An aspartate juts from a helix of the target, a DUF4936 family protein from Pseudomonadota. Around it lies a mostly low surface of alanines, threonines and serines, spread over two helices, with another aspartate across the site.

The target sequence: MTDLYVYYRVARPRLTEARAAAAAVLDTMAASSGVTGTLHQRADDALTWMEVYRNIPDADPFLVTLDAAVDAAGLMACLDGERHVERFILCA

The starting binder, a helical miniprotein of 87 residues: SLEERKKRLREKIARQSEGLSDEEKELIEKLYEMFRRRHAARPEGLSEEEIEVKALAALSIVIKAAKKQAREKGSSVKEELRSLLNA

Predicted structure:
């Protein structure tokens, strides 16, 4: 079981587009994997967002589909800087 | 409109399905029904048209990903689609 934390900074002029793109990504992952993600903003910076996906059975195929969903939604064009993906597993 | 978007998605999926085997098309139908059921179960209470559009959008993305993976790994589209159905 893997948890994914995906974070990035949204370019302010593209905020509306970014919100729609992120929603489309979460929708795709909910349908294709059954994992319902949540979208968060940093408490002290509304343009820094984090997508949280919990309890992923197999992270590798999940990440392939996630990358395809990001591409289809055009999310990268809405960002200021890079998109970061971090994978966590439960400590033994 | 949702109706126009649904039409475009169905046309796109038809093009993506060209040349696929009968078994691969069957797997795509099963994936579509699975995606529809997952969206229908969401607490937001999505409308039937919203559910259909969202399921078609996810399906188009998944078909593209399966083809890419089959190409890159030297596997088959069938194997990649079956893997998604069992996930």
């Amino acid at each position: 079981m893997t948890d994914l934390y995906v974070y990035y900074r949204v370019a302010r002029p593209r905020l509306t587009e970014a919100r729609a793109a992120a929603a489309a990504v979460l929708d795709t992952m909910a349908a294709s994997s059954g994992v319902t993600g949540t979208l968060h903003q940093r408490a002290d910076d509304a343009l820094t967002w984090m997508e949280v996906y919990r309890n992923i059975p197999d992270a590798d195929p999940f990440l392939v589909t996630l990358d395809a969903a990001v591409d289809a939604a055009g999310l990268m064009a809405c960002l200021d800087g890079e998109r970061h993906v971090e994978r966590f597993i439960l400590c033994a | 409109s949702l109706e126009e978007r649904k039409k475009r998605l169905r046309e796109k999926i038809a093009r993506q399905s060209e040349g696929l085997s009968d078994e691969e098309k069957e797997l795509i139908e099963k994936l579509y029904e699975m995606f529809r059921r997952r969206h229908a179960a969401r607490p937001e209470g999505l409308s039937e048209e919203e559910i259909e559009v969202k399921a078609l959008a996810a399906l188009s993305i998944v078909i593209k990903a399966a083809k890419k993976q089959a190409r890159e790994k030297g596997s088959s589209v069938k194997e990649e689609l079956r893997s998604l159905l069992n996930a």

All structures and binding effects here are model predictions, and none is an experimental finding.

That first aspartate is the target's D27, which forms salt bridges with the binder's R42 and K54 and touches its H39. The binder's F35 and R38 cover the target's A31 and S32, while its I61 lies between the two target helices. Each step mutates the best binder so far, the parent sequence, and is judged against it.

How would you rate R to M at position 38 with K to D at position 54? The pair is predicted to hurt badly, leaving no reliable pose. Methionine cannot replace arginine's hydrogen bonds to the backbone of target A31 and S32, and aspartate puts a like charge near target D27. Either could be responsible.

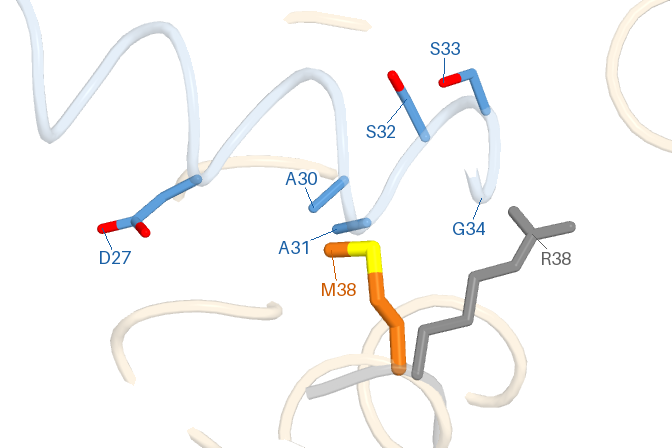
R to M at position 38, laid onto the parent's pose near target A31, S32 and G34, with the old side chain gray, the new one orange and target residues blue. These views use one predicted model apiece and draw its polar contacts as dashes; the text counts only contacts that most of the models share.

With F to Q at position 35 and L to N at position 84, would the binder lose its grip? Yes, its predicted grip loosens sharply, and its placement becomes uncertain. The parent's F35 covers target A31 and S32, while its L84 only grazes target T65. Both turn polar, perhaps costing hydrophobic cover or fold stability.

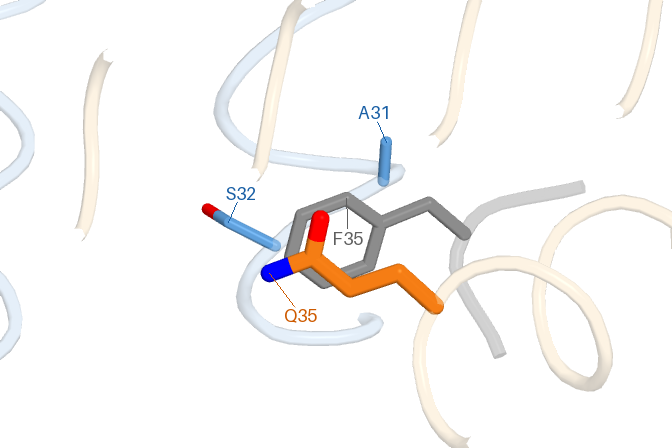
F to Q at position 35, beside target A31 and S32.

Is there any benefit from H to D at position 39, R to K at 42, I to R at 61 and L to D at 84? None: they are a large predicted liability, with no dependable pose. Likely problems include a new acid near target D27 and a charge where isoleucine meets target T28, A68, A69 and A72.

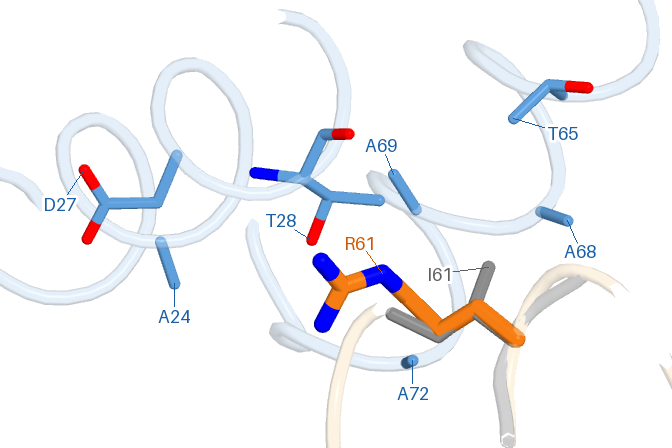
I to R at position 61, laid onto the parent's pose by target T28, A68, A69 and A72.

What is your verdict on H to Y at position 39 with E to R at 72? Looser, in the prediction. Tyrosine hydrogen-bonds to the backbone of target D27, the new arginine brushes target V64, and binder A65 gains packing. But binder R38 loses its bond to target S32, and binder K54 and A58 lose packing on target D27 and T28, which may outweigh the gains.

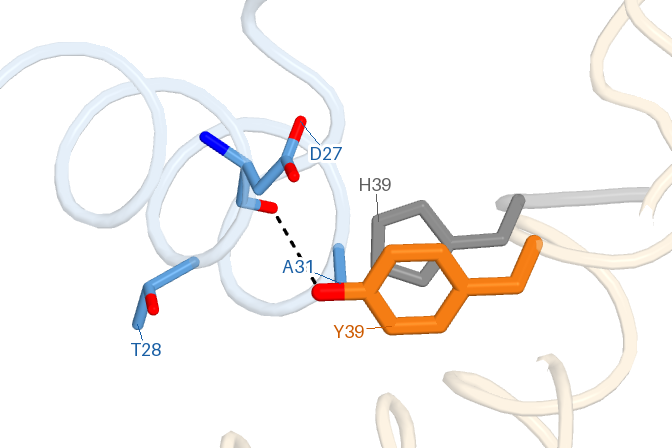
H to Y at position 39, beside target D27, T28 and A31.

Does H to R at position 39 with Q to M at 69 help, hurt or do neither? It hurts predicted binding. Methionine adds target P61 to the contact with target V64, and arginine forms a salt bridge with target D27. Yet binder R42 loses its own bridge there, and binder R38 lets go of target A31. The new bridge seems merely to displace an old one.

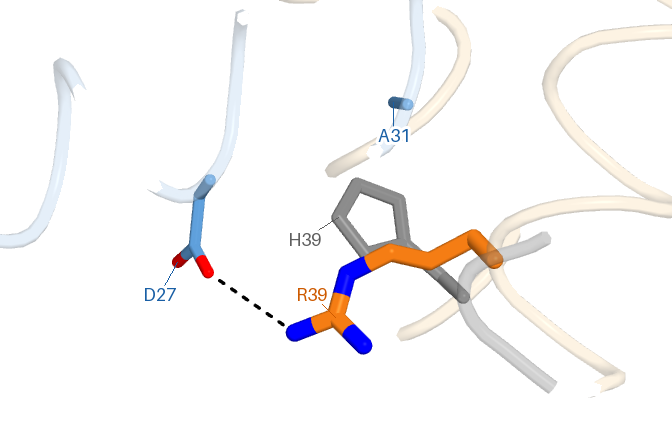
H to R at position 39, beside target D27 and A31.

Would I to S at position 61 with A to G at 65 weaken the hold? Yes, the modelled hold weakens. Serine keeps target A68 and A69 but no longer reaches target T28 or A72. Glycine skims the target as alanine does, though it may destabilize the binder's helix.

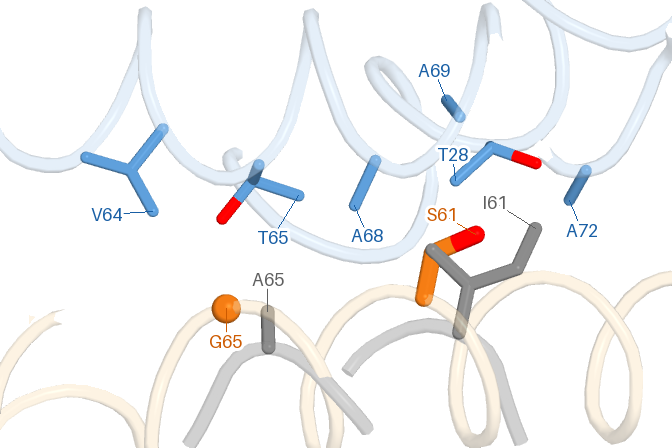
I to S at position 61 and A to G at 65, with target T28, V64, A68 and A69.

Is anything gained from M to Q at position 34 with I to V at 61? Yes, there is a predicted benefit, and this becomes the parent sequence. Position 34 has no steady target contact either way. Valine keeps target T28, A68 and A69 and gives up A72. It may fit more comfortably, but the contacts do not explain the gain.

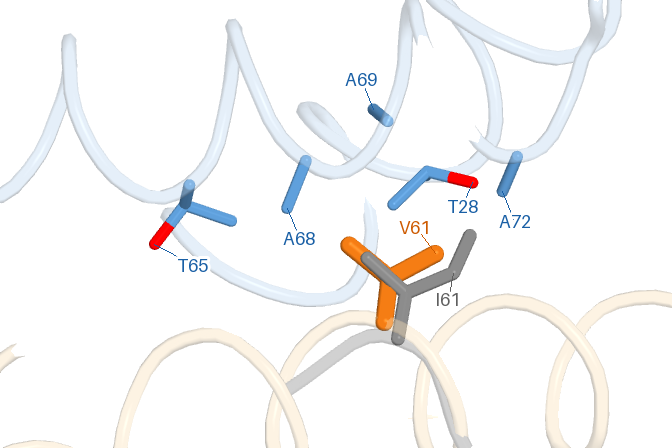
I to V at position 61, among target T28, A68, A69 and A72.

Tighter, looser or the same with F to Y at position 35 and R to Q at 38? Much looser, by prediction. Tyrosine keeps phenylalanine's contacts, but glutamine loses the hydrogen bond to target A31 and the touch on target G34. Binder K54 also stops packing on target D27. Arginine's reach probably matters, though the added hydroxyl could cost something too.

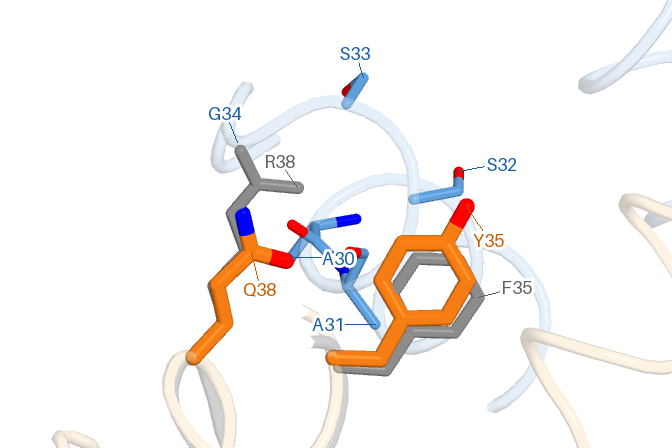
R to Q at position 38 and F to Y at 35, by target A31, S32 and G34.

How do you rate F to Y at position 35, R to K at 38, V to P at 62 and Q to N at 69? They are predicted to hurt greatly, and no trustworthy pose emerges. Lysine keeps the charge but lacks arginine's broad hydrogen-bonding head, and proline may kink a binder helix that faces the target.

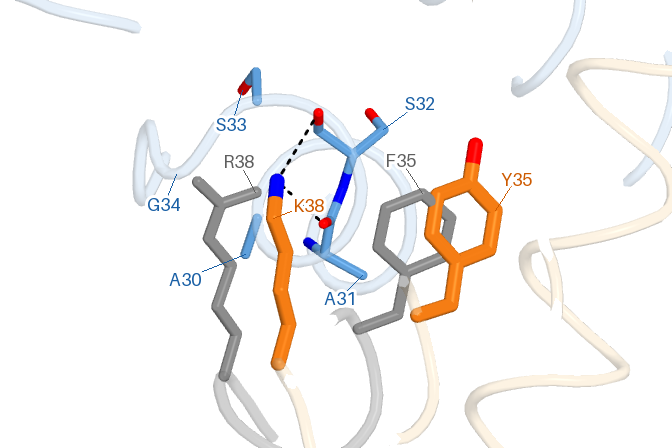
R to K at position 38 and F to Y at 35, by target A31, S32 and G34.

Would the grip slip with H to R at position 39 and V to L at 77? Yes, it is expected to slip. Position 77 stays clear of the target. Arginine again takes target D27 as binder R42 loses it and binder R38 leaves target A31. The repetition suggests that this arginine disturbs its neighbours.

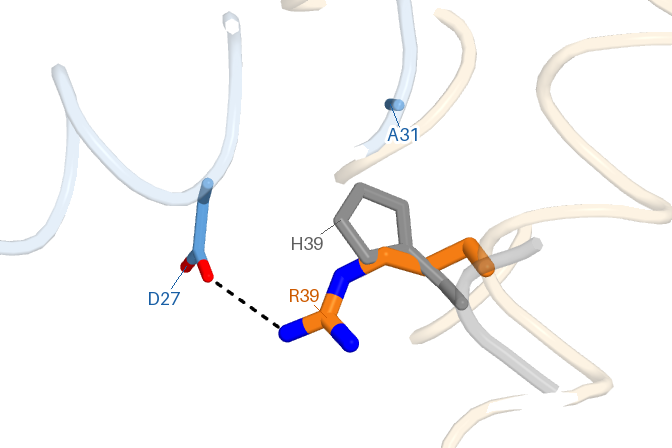
H to R at position 39, with target D27 and A31.

Any benefit from R to K at position 38 with V to R at 61? None; the computed penalty is large, and the pose is unresolved. The mutations remove the arginine that bonds to target A31 and bring a long, charged chain to the target's alanine patch. Both are plausible causes.

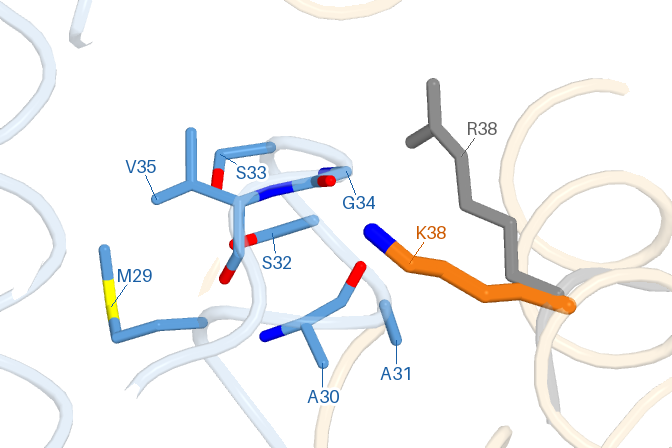
R to K at position 38, laid onto the parent's pose near target A31, S32 and G34.

Your verdict on R to Y at position 42 with A to L at 65? Predicted binding is about the same, so the parent sequence stays. Tyrosine trades the bridge to target D27 for packing on target T36. Leucine settles onto target V64, T65 and A68, which alanine only grazes. Binder V61 and Q69 lose some packing, so gains and losses may cancel.

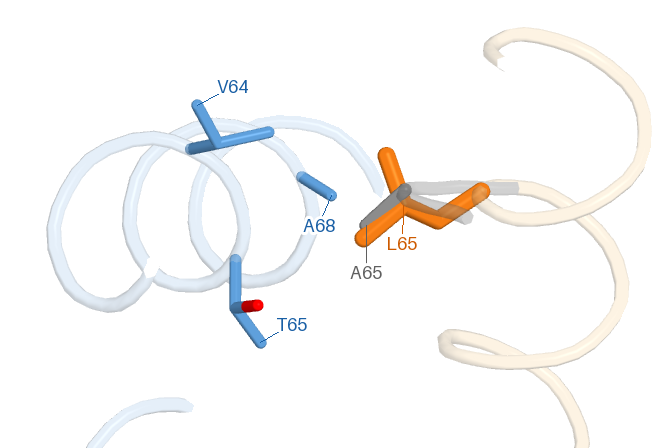
A to L at position 65, against target V64, T65 and A68.

Does R to Q at position 38 with V to H at 61 help or hurt? It hurts heavily in the model, which cannot place the binder with confidence. Glutamine shortens the reach toward target A31 and G34, and a polar ring probably suits target A68 and A69 less than valine does.

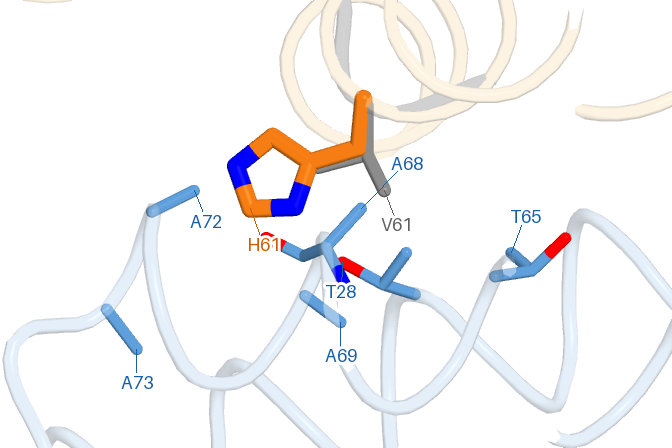
V to H at position 61, laid onto the parent's pose by target T28, A68 and A69.

With F to K at position 35 and V to A at 61, would the grip loosen? Yes, the prediction is far weaker, with no settled pose. A charge replaces the ring over target A31 and S32, and alanine may be too short to span from target T28 to A69.

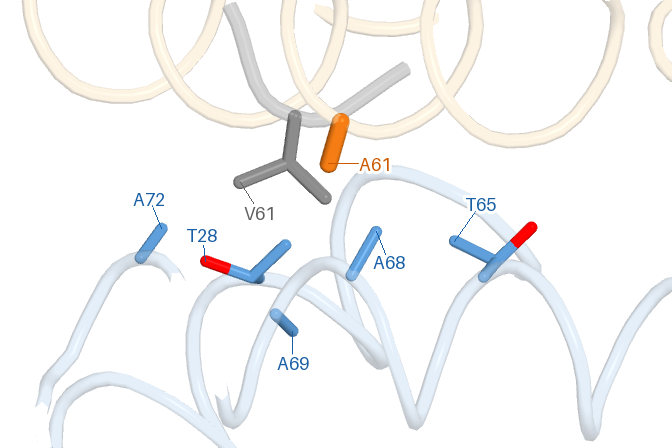
V to A at position 61, with target T28, A68 and A69.

Is there a benefit from H to M at position 39 with K to R at 64? Yes, a large predicted one, and both mutations enter the parent sequence. Methionine leaves target D27 to lie across target A30 and A31, whose methyl groups suit a flexible nonpolar chain. Arginine forms a salt bridge with target D71, which this parent's lysine scarcely reaches. Either or both may account for the gain.

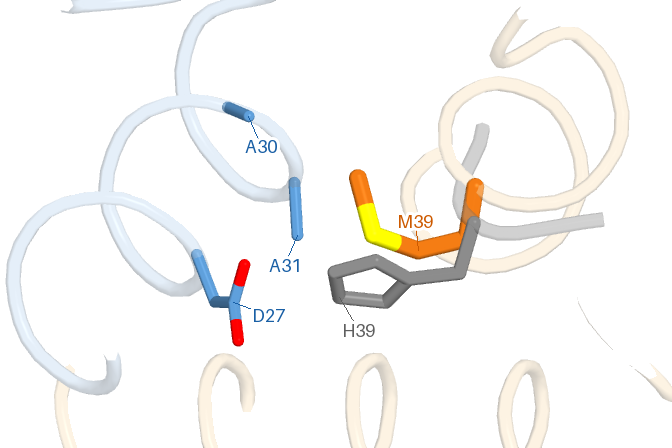
H to M at position 39, beside target D27, A30 and A31.

Tighter, looser or unchanged with L to F at position 20, E to K at 26, Q to M at 69 and L to F at 84? Tighter, as computed, and all four are carried forward. Positions 20 and 26 make no steady target contact. Methionine extends from target V64 to P61, F84 rests on target T65, and binder A65 and K68 gain packing nearby. Fuller cover of this patch is a plausible reason.

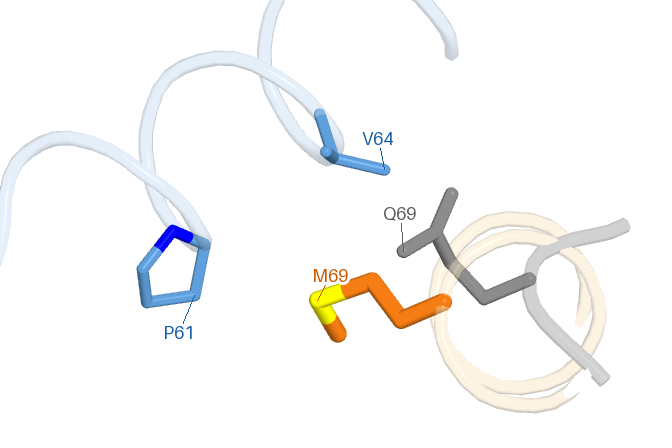
Q to M at position 69, against target P61 and V64.

How would you rate F to Y at position 35, R to Q at 38, M to L at 39 and V to N at 62? They are predicted to hurt severely. Asparagine hydrogen-bonds to target T65, but glutamine loses target S32 and G34, and leucine misses target A30. Binder K54, A58 and A65 also shed packing, which one new bond apparently cannot repay.

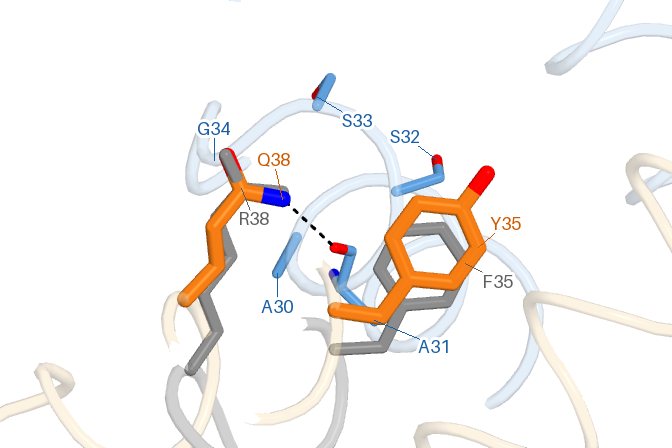
R to Q at position 38 and F to Y at 35, by target A30, A31, S32 and G34.

Would V to W at position 61 with F to Q at 84 cost the binder its hold? Yes, the modelled hold weakens drastically, and no convincing pose remains. Tryptophan is probably too bulky for valine's place against target T28, A68 and A69, and glutamine removes the ring from target T65.

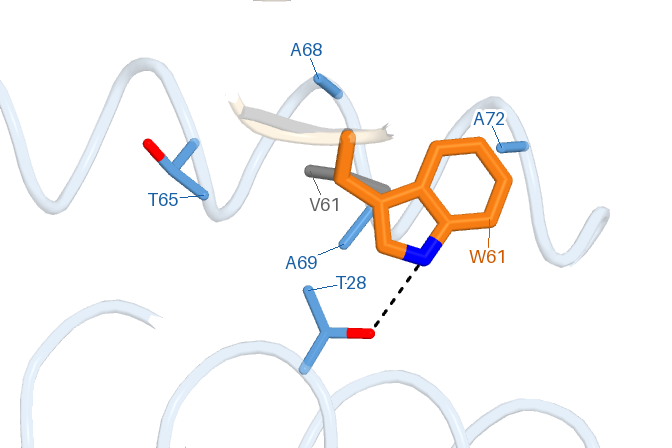
V to W at position 61, among target T28, A68 and A69.

Any benefit from K to P at position 54 with A to R at 65? None, and the predicted liability is large. Proline touches target D27 but cannot form the salt bridge, and may strain its helix. Arginine adds a hydrogen bond to target T65, but binder K68 and M69 lose target V64 and P61 respectively, perhaps through crowding.

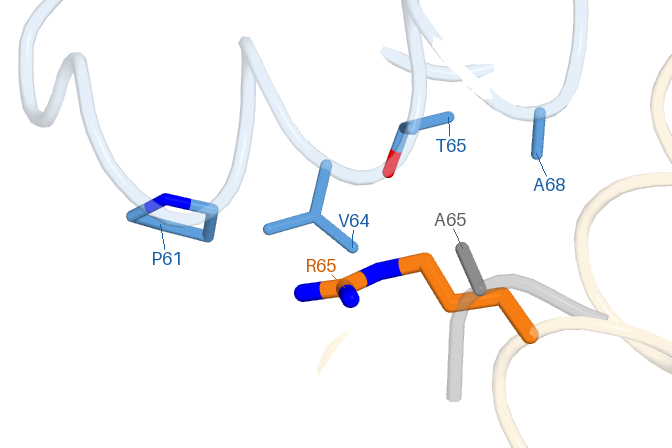
A to R at position 65, by target P61, V64 and T65.

The best design, predicted to bind far better than the start and in a confident pose, therefore carries the binder mutations that give F20, K26, Q34, M39, V61, R64, M69 and F84.

Its sequence: SLEERKKRLREKIARQSEGFSDEEKKLIEKLYEQFRRRMAARPEGLSEEEIEVKALAALSVVIRAAKKMAREKGSSVKEELRSFLNA

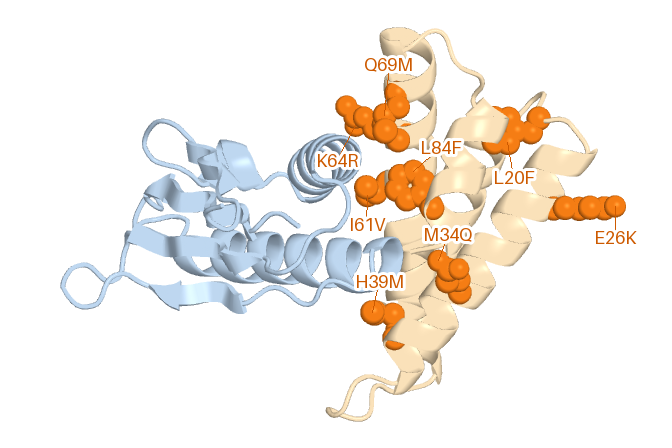
The final complex, with the target pale blue, the binder pale orange and side chains that differ from the start as orange spheres.

So what does this target want? Mutations always come in groups here, so each preference is an inference. The predictions favor nonpolar cover over its low surface: phenylalanine at binder position 35 on target A31 and S32, methionine at 39 on target A30 and A31, and a compact branched residue such as valine at 61 against target T28, A68 and A69. Methionine at 69 and phenylalanine at 84 extend that cover to target P61, V64 and T65.

Around this, they favor arginine at 38 for the backbone of target A31 and S32, lysine at 54 for target D27, and arginine at 64 for target D71. The arginine at 42 appears more negotiable.

They disfavor replacing the binder's F35 or R38, even with close relatives, and making position 61 bulky, polar or tiny. They also warn against acids near target D27, a competing arginine at 39, prolines in the binder's contact helices, and new bonds that come at the price of existing packing.